# A minibinder against N-acetyltransferase GCN5

The target, N-acetyltransferase GCN5 from Gallaecimonas: MLLETPRLTLSPTGPLDRDFFFALQSDPSVMAFVANNRTEAMIEDKFQQACLPWDKTAPQWLSLVVREKASNSPIGLHGFRCNWAHRQAELGFLFAPAFQGQGYAKEATLAIIALARDLGFHKLAAVVTSGNTPSAGLLEKCGFEREGVLKEHFLLNGRWHDDWHYGLLLGQ

The starting design, an 83-residue minibinder: QRIRFDFENFLNRVARKLSKEDQKEMAKMVKEFEKTKDEKEGFKLMKKLFELFKKYFKKAKKKFNEKDKKEVEKFKKYFEKKQ

Computed backbone of the complex, before any changes:
């Protein structure tokens, strides 16, 4: 699998991406709205799952490394976790701080939407922790709508946050 | 160039079948390759990476399927044709 956009490539995370995967998952500014206190052991487990062979029926996330063509640099991780029984998938993405605010996340997300449509998914979902306005804005620019708010549903760094639930119907 | 991305994707896919130590060794050279923008130096590093992979391919031969072997042959011909 290799997705290509004007400025980006997206390809499956593999064993040779370990340092980038760990650097991104260990960066507090990247992870501020994503997760509590990930140990190296937790990141290792996520990395091993990300490297498994994947198809749309797999229980683990599809994990793609986003690379900028001009620099050959990895700049982010993008992908989704499937509920194929209901033709649904939940998006997740992380971008290095140096590559935020340049439209790369939108460009990558549009490629992921196209992939999910080609694979036969009916709906994409995403969950955004309250206060993560950049991610909410990105999803909205990609055509996602906020479908619900689960109040005080995620405990993050000792504080309760709402979960903003977004959906995108892939049509028909 | 598209061949660079195809080669990295191939290496990552087949590297799953190598030992952790061999993966670590390849990852160091892949980082160097990713930083290289000069086309001639990039090709030289791709060739070195492929030679390193062939060494490990011999060690882990039973783990590779027919699709893997076809891709190995594809890149083998590519590097022979160029130099």
């Amino acid at each position: 699998m290799l997705l290509e956009t004007p400025r980006l490539t997206l390809s499956p995370t593999g064993p040779l991406d370990r340092d980038f995967f760990f650097a991104l998952q260990s960066d507090p500014s990247v992870m501020a709205f994503v997760a509590n206190n990930r140990t190296e052991a937790m990141i290792e487990d996520k990395f091993q799952q990300a490297c498994l062979p994947w198809d749309k029926t797999a229980p683990q996330w599809l994990s793609l490394v986003v690379r900028e063509k001009a620099s050959n640099s990895p700049i982010g991780l993008h992908g989704f976790r499937c509920n194929w029984a209901h033709r649904q998938a939940e998006l997740g993405f992380l971008f290095a701080p140096a590559f935020q605010g340049q439209g790369y996340a939108k460009e990558a997300t549009l490629a992921i939407i196209a992939l999910a449509r080609d694979l036969g998914f009916h709906k994409l979902a995403a969950v955004v922790t309250s206060g993560n306005t950049p991610s909410a804005g990105l999803l909205e620019k990609c055509g996602f709508e906020r479908e619900g708010v689960l109040k005080e549903h995620f405990l993050l760094n000792g504080r309760w946050h709402d979960d903003w639930h977004y959906g995108l119907l892939l049509g028909q | 160039q598209r061949i660079r991305f195809d080669f990295e994707n191939f290496l990552n896919r087949v590297a799953r079948k190598l030992s952790k130590e061999d993966q670590k060794e390849m990852a160091k050279m892949v980082k160097e390759f990713e930083k290289t923008k000069d086309e001639k130096e990039g090709f030289k590093l791709m060739k070195k990476l492929f030679e390193l992979f062939k060494k490990y391919f011999k060690k882990a031969k039973k783990k590779f399927n027919e699709k893997d072997k076809k891709e190995v042959e594809k890149f083998k011909k590519y590097f022979e044709k160029k130099q």

In the starting complex, binder helices 1 and 2 flanked the target loop from G14 to D17. Binder N12, A15, M26, A27 and V30 surrounded target L16, while binder R16 and Q23 lay against target P15. Farther out, binder R2, K31 and E34 formed salt bridges with target E4, D19 and R67, respectively.

All structures and outcomes were computed rather than measured, with each change judged from its predicted interface. Every candidate was built on the best design up to that point, called the parent.

## The central loop and its flanks

The first candidate, N9I with E34I, was predicted to bind about as tightly as the parent and was not kept. Binder position 9, in helix 1, traded a hydrogen bond to the target M1 backbone for packing against target L2 and S11. Position 34, in helix 2, traded its salt bridge with target R67 for contact with target P74. New packing may have offset the lost polar bonds.

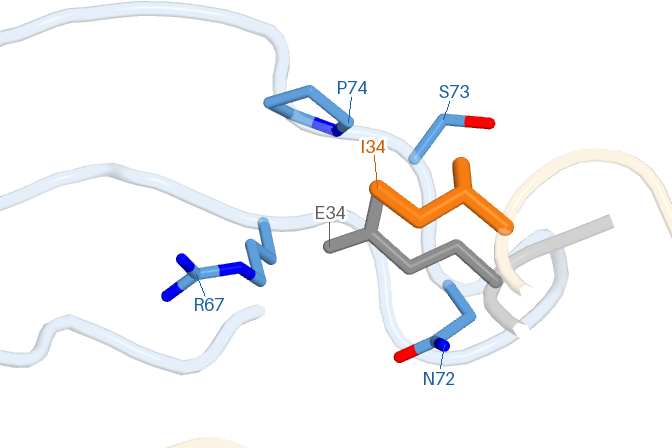
E34I, with the old side chain in gray, the new one in orange and target R67, N72, S73 and P74 in blue. Dashes in these pictures mark polar contacts in a single prediction; the discussion ignores those that don't recur across predictions.

With L11Q and N12Q in helix 1, predicted binding suffered greatly. Binder L11 had grazed target L16, while N12 had hydrogen-bonded to the L16 backbone and to target D17. The candidate could not be placed reliably. Glutamine's extra methylene may have misaligned the amide at position 12, and a polar group at 11 may have suited the nearby target leucine poorly.

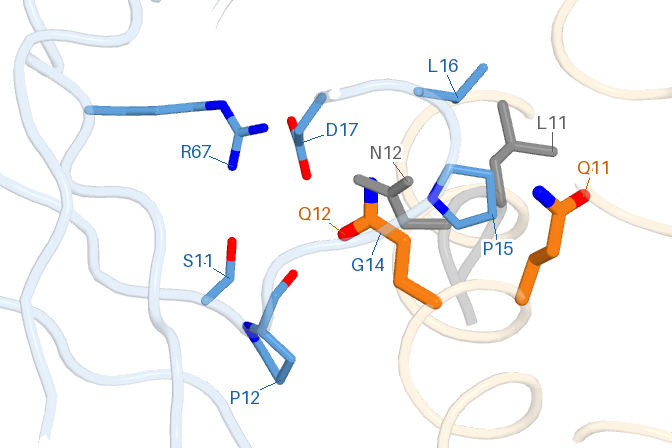
N12Q and L11Q near target G14, P15, L16 and D17.

The predicted consequence of E21K and T36I was stronger binding, and this candidate became the parent. Binder position 21, in helix 2, had no steady target contact before or after, and loop position 36 only brushed target N72 in either form. The contacts did not explain the gain.

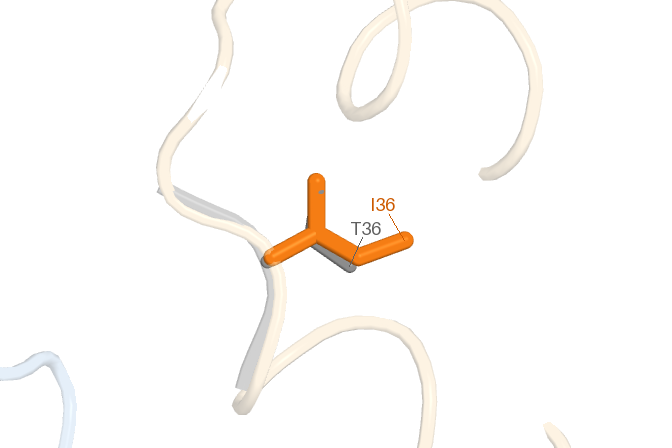
T36I, with no target residue close enough to be drawn.

## Helix 1 and the target's N-terminus

Against the parent, F5I with N9H likely lost on predicted binding. Binder F5 had rested on target T9 and K69, whereas the smaller isoleucine kept only T9. Binder H9 lay against target L2 but lacked asparagine's bond to the M1 backbone, and binder R2 lost its packing on L2. Either substitution could have been responsible.

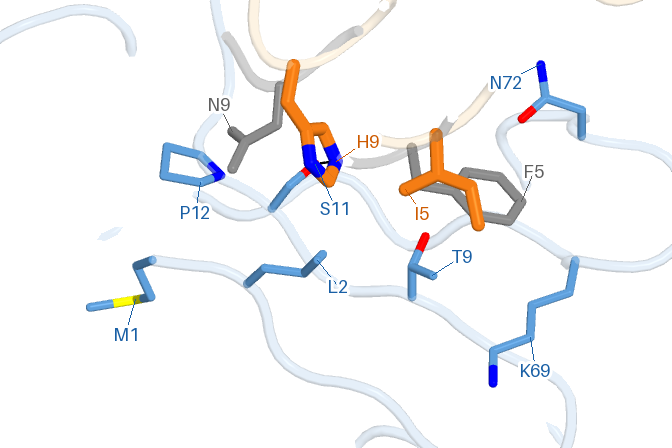
N9H and F5I among target M1, L2, T9, S11 and K69.

The modeled complex suggested that N9H with G42K loosened binding. Binder H9 again lacked the bond to target M1 and only skimmed target S11. In helix 3, lysine gave binder position 42 a new hydrogen bond to the target S71 backbone, which apparently did not compensate.

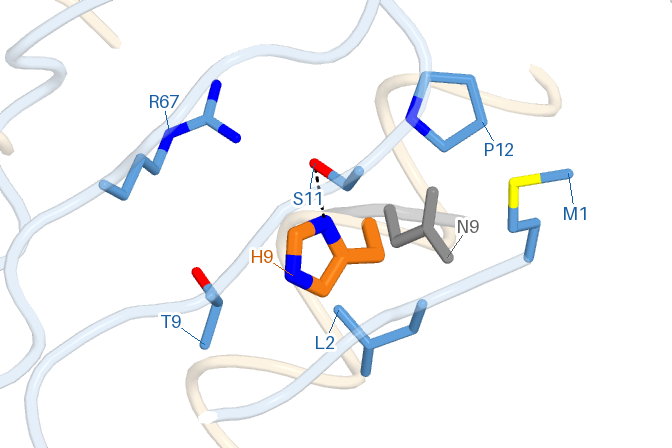
N9H beside target M1, L2, T9 and S11.

Pairing N9H with K20R gave a binder predicted to be looser than the parent. Binder position 20, in helix 2, went from no steady contact to glancing ones with target E44 and Q48. Binder H9 sat loosely by target L2 and S11, without the M1 bond. Losses with three different partners implicated histidine, whose rigid ring may have fitted poorly where a small amide had served.

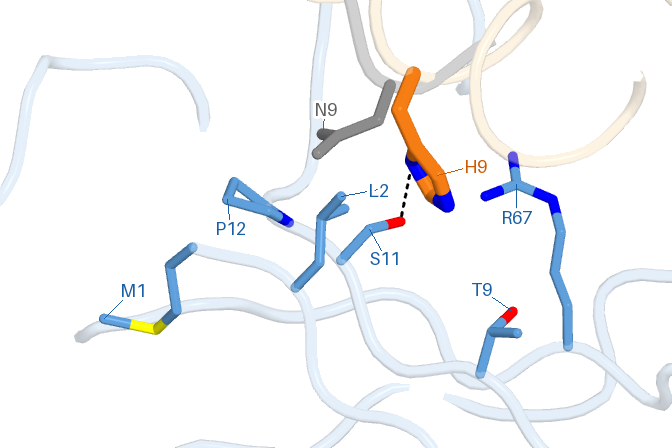
N9H with target M1, L2, S11 and P12.

## The binder's body and the start of helix 1

With K17H and F50A, predicted binding suffered severely. Neither binder K17, in helix 1, nor F50, in helix 3, had touched the target steadily, and no dependable complex emerged, so contacts offered no explanation. Removing a large aromatic side chain may have undermined the packing between the binder's own helices.

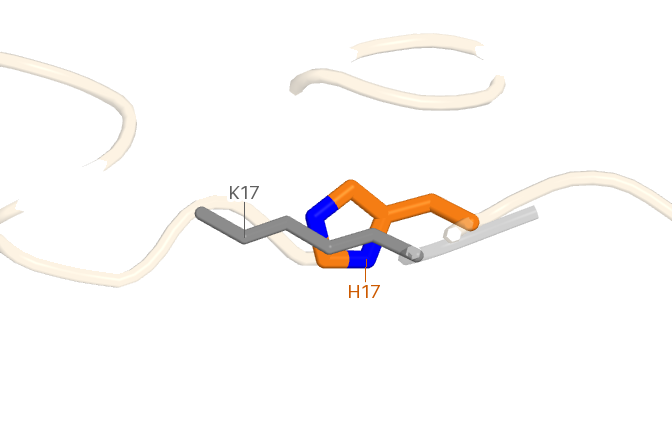
K17H, with no target residue near enough to appear.

The computed consequence of R4T and F5I was weaker binding. Binder R4 had lain against target N72, and F5 against target T9 and K69. The candidate's placement was too uncertain to assign new contacts. Shortening both side chains may have left this end of helix 1 with too little reach.

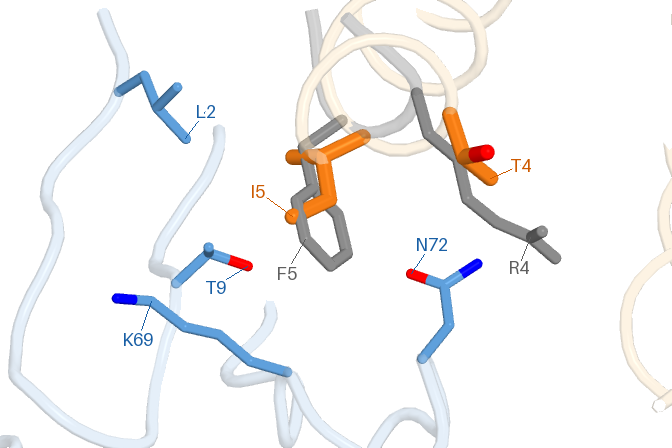
F5I and R4T near target L2, T9, K69 and N72.

## The surface around target R67 and N72

Against the parent, N9K with E34R likely lost in the prediction. Binder K9 gave up the bond to target M1 and found no steady partner. Binder R34 reached the target L16 backbone and formed a salt bridge with target D17, but it also put positive charge beside target R67, glutamate's former partner. That repulsion, or the loss at position 9, may have outweighed the gains.

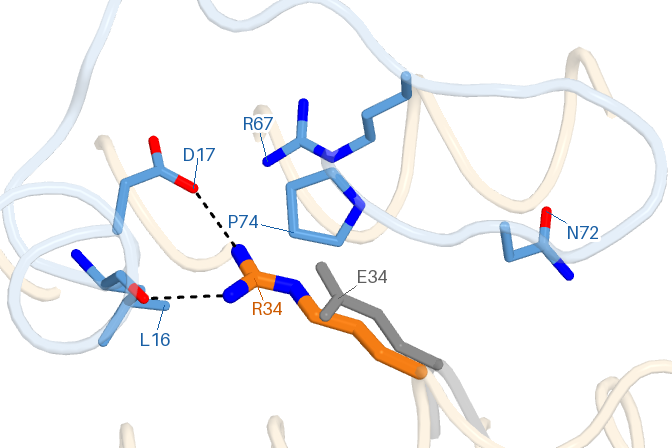
E34R among target L16, D17, R67, N72 and P74.

The modeled complex suggested that E8L with E34N tightened binding greatly, and both were carried forward. Binder position 8, in helix 1, grazed target R67 before and after. Binder N34 replaced the salt bridge to R67 with a hydrogen bond and settled against target P74. Elsewhere, binder R4 gained a bond to the target K69 backbone, and binder F5 gained packing on target R67 and N72. Neutral side chains cost less to withdraw from water than carboxylates, which may have helped this face seat itself, though neither substitution was tested alone.

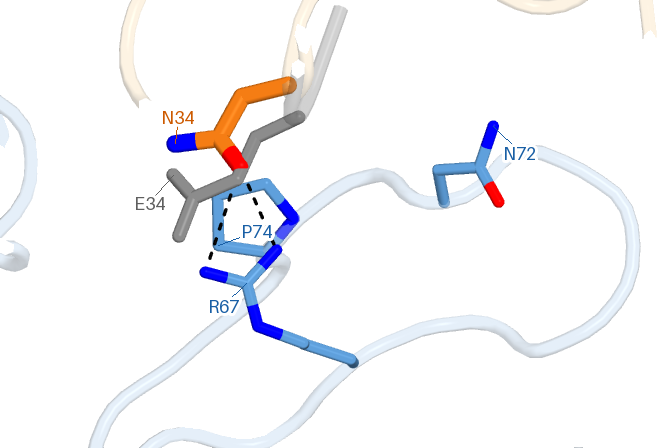
E34N near target R67, N72 and P74, with the old binder laid onto the new pose.

The candidate carrying R4A and F33Y was predicted to be a looser binder than this new parent. Alanine removed binder R4's hydrogen bonds to target N72 and the K69 backbone, along with its packing on N72. In helix 2, binder Y33 kept phenylalanine's contact with N72 and added a hydrogen bond. Losing the long arginine seemed the likelier cause.

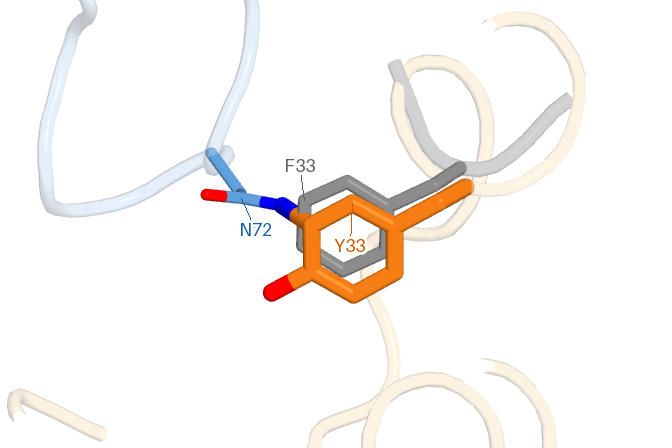
F33Y beside target N72.

## The pocket around target L16

With N12T and A27F, predicted binding suffered heavily. Both binder positions had enclosed target L16, but the binder now adopted a different pose, with T12 against target A98 and F99, and F27 faintly touching target A70 and S71. Threonine may have been unable to reproduce asparagine's bonds to the loop, and phenylalanine may have filled the space that L16 needed.

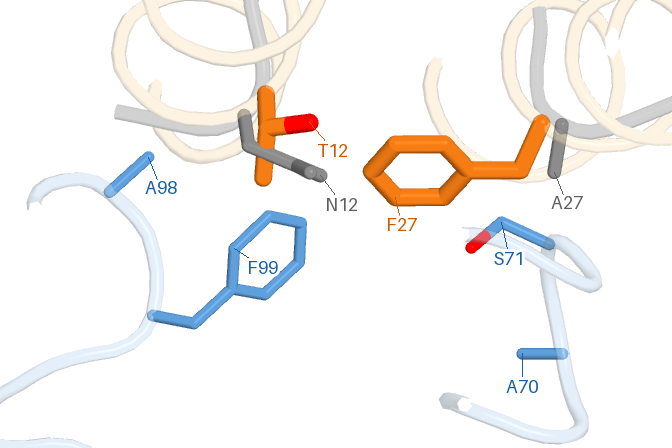
N12T and A27F with target A70, S71, A98 and F99, the old binder laid onto the new pose.

The expected consequence of L11K and A27S was much weaker binding. Binder L11 had brushed target L16 and A27 had pressed against it, but the candidate found no trustworthy pose. A charge and a hydroxyl plausibly made the pocket less hospitable to leucine.

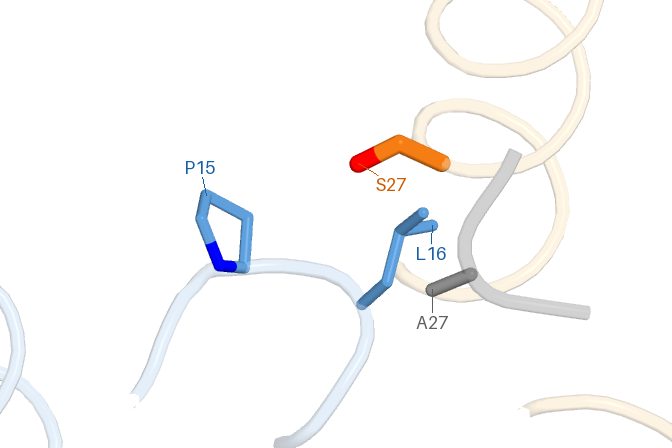
A27S beside target P15 and L16.

## The rim of the interface

Against the parent, L8E with N34H likely lost by a wide margin in predicted binding. Binder E8 turned leucine's slight contact with target R67 into a salt bridge. Binder H34, however, lost asparagine's hydrogen bond to R67 and only skimmed target P74 and its neighbors, while binder R4, F33 and I36 lost contacts with target K69 or N72. Close fit across this surface appeared to matter more than an added charge pair.

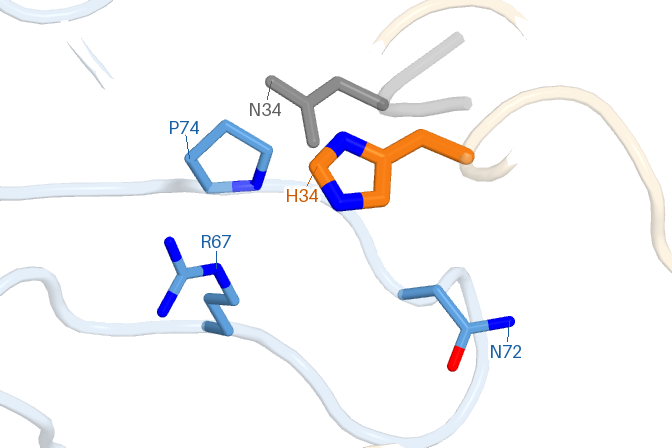
N34H near target R67, N72 and P74.

The modeled complex suggested that L11I with K31Y left binding about unchanged, so the parent stayed. Binder I11 met target L16 more fully than leucine had, and Y31, in helix 2, extended lysine's contact with target D19 to target F20 and A23. Binder R4 meanwhile lost its hydrogen bonds to target K69 and N72, and binder K24 approached the like charge of target R18. Gains and losses may have canceled.

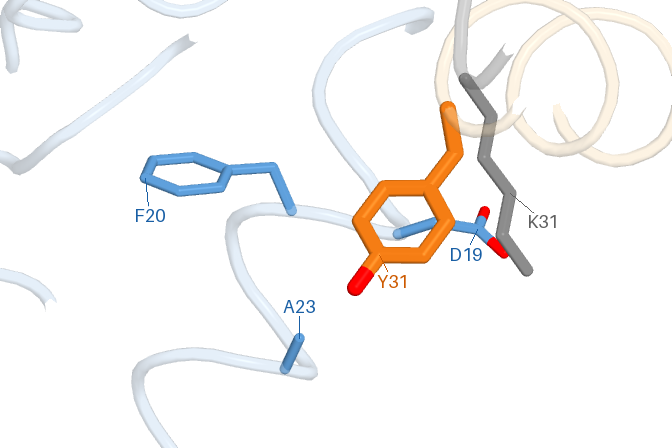
K31Y beside target D19, F20 and A23.

## Helix 1 along target L2 and S11

Combining F5I with K54M gave a binder predicted to be tighter than the parent, which it replaced. Binder F5 had touched target T9, R67, K69 and N72, whereas I5 lay against target L2, a natural aliphatic partner. Binder R2 regained L2, binder N9 moved its hydrogen bond from target M1 to S11, and binder N12 added packing on target P15. Position 54, in helix 3, had no steady target contact in either form. Since F5I had also appeared in two losing candidates, the gain may have depended on the changed parent, the retention of R4 and N9, or K54M itself.

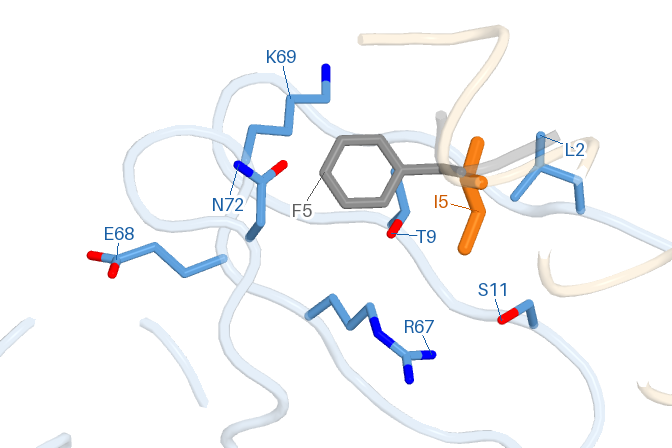
F5I among target L2, T9, R67, K69 and N72.

With N9H and R16V, predicted binding suffered greatly. Binder H9 lay against target L2 and S11 but lost the hydrogen bond to S11. Farther along helix 1, binder R16 had spanned target P15 and P53 and bonded to the target C51 backbone, whereas valine reached only P15. The helix had plausibly lost a polar anchor at each position.

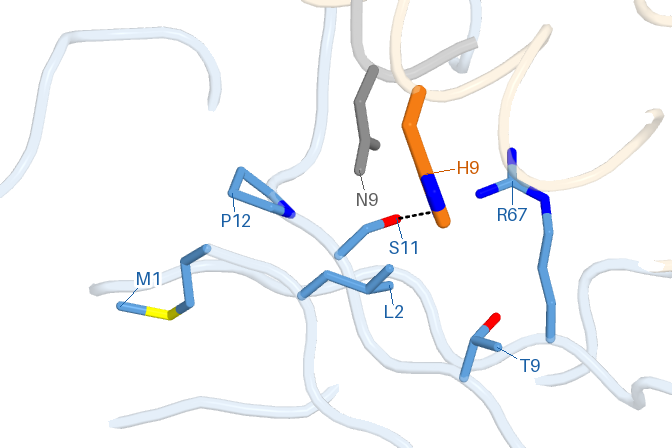
N9H near target L2, T9, S11 and P12.

The predicted consequence of N9H and G42K on this parent was much weaker binding. Binder K42 engaged target S71 through packing and a backbone hydrogen bond, where glycine had made no steady contact. Binder H9 gave up the bond to target S11 for faint contacts, and binder R2, R4 and N12 lost packing on target L2, N72 and P15, respectively. Histidine may again have unsettled helix 1.

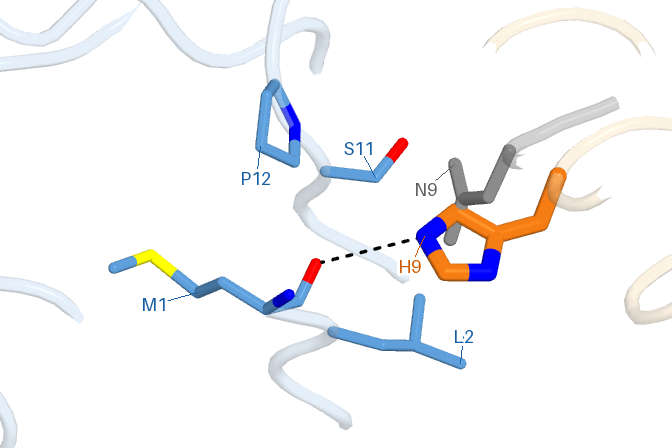
N9H beside target M1, L2, S11 and P12.

## The whole interface

The best design carried F5I, E8L, E21K, E34N, T36I and K54M. Its interface was modeled with confidence, and it was predicted to bind far better than the starting design.

Its sequence: QRIRIDFLNFLNRVARKLSKKDQKEMAKMVKEFNKIKDEKEGFKLMKKLFELFMKYFKKAKKKFNEKDKKEVEKFKKYFEKKQ

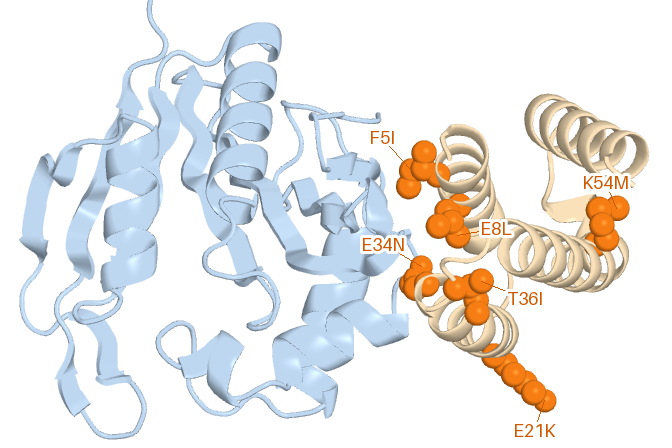
The whole final complex, with the target in pale blue, the binder in pale orange and side chains that differ from the start as orange spheres.

The predictions favored a nonpolar pocket around target L16, built from binder A15, M26, A27 and V30 with leucine or isoleucine at 11. Beside it they favored asparagine at binder 12 to bond with the target loop, and a long arginine at binder 16 to reach target C51 and P53.

On the flanks, they favored arginine at binder positions 2 and 4, a hydrophobic residue at 5, and asparagine at 9, where isoleucine was tolerated in one pairing. Facing target R67, the neutral binder pair L8 and N34 did much better than two glutamates, despite the apparent charge match.

Because substitutions came in pairs, each preference remained an inference. The predictions argued most consistently against histidine at binder position 9. They also disfavored candidates with lysine at 9, polar residues at 11, bulky or polar residues at 27, short side chains at 4 or 16, arginine or histidine at 34, or alanine in place of F50.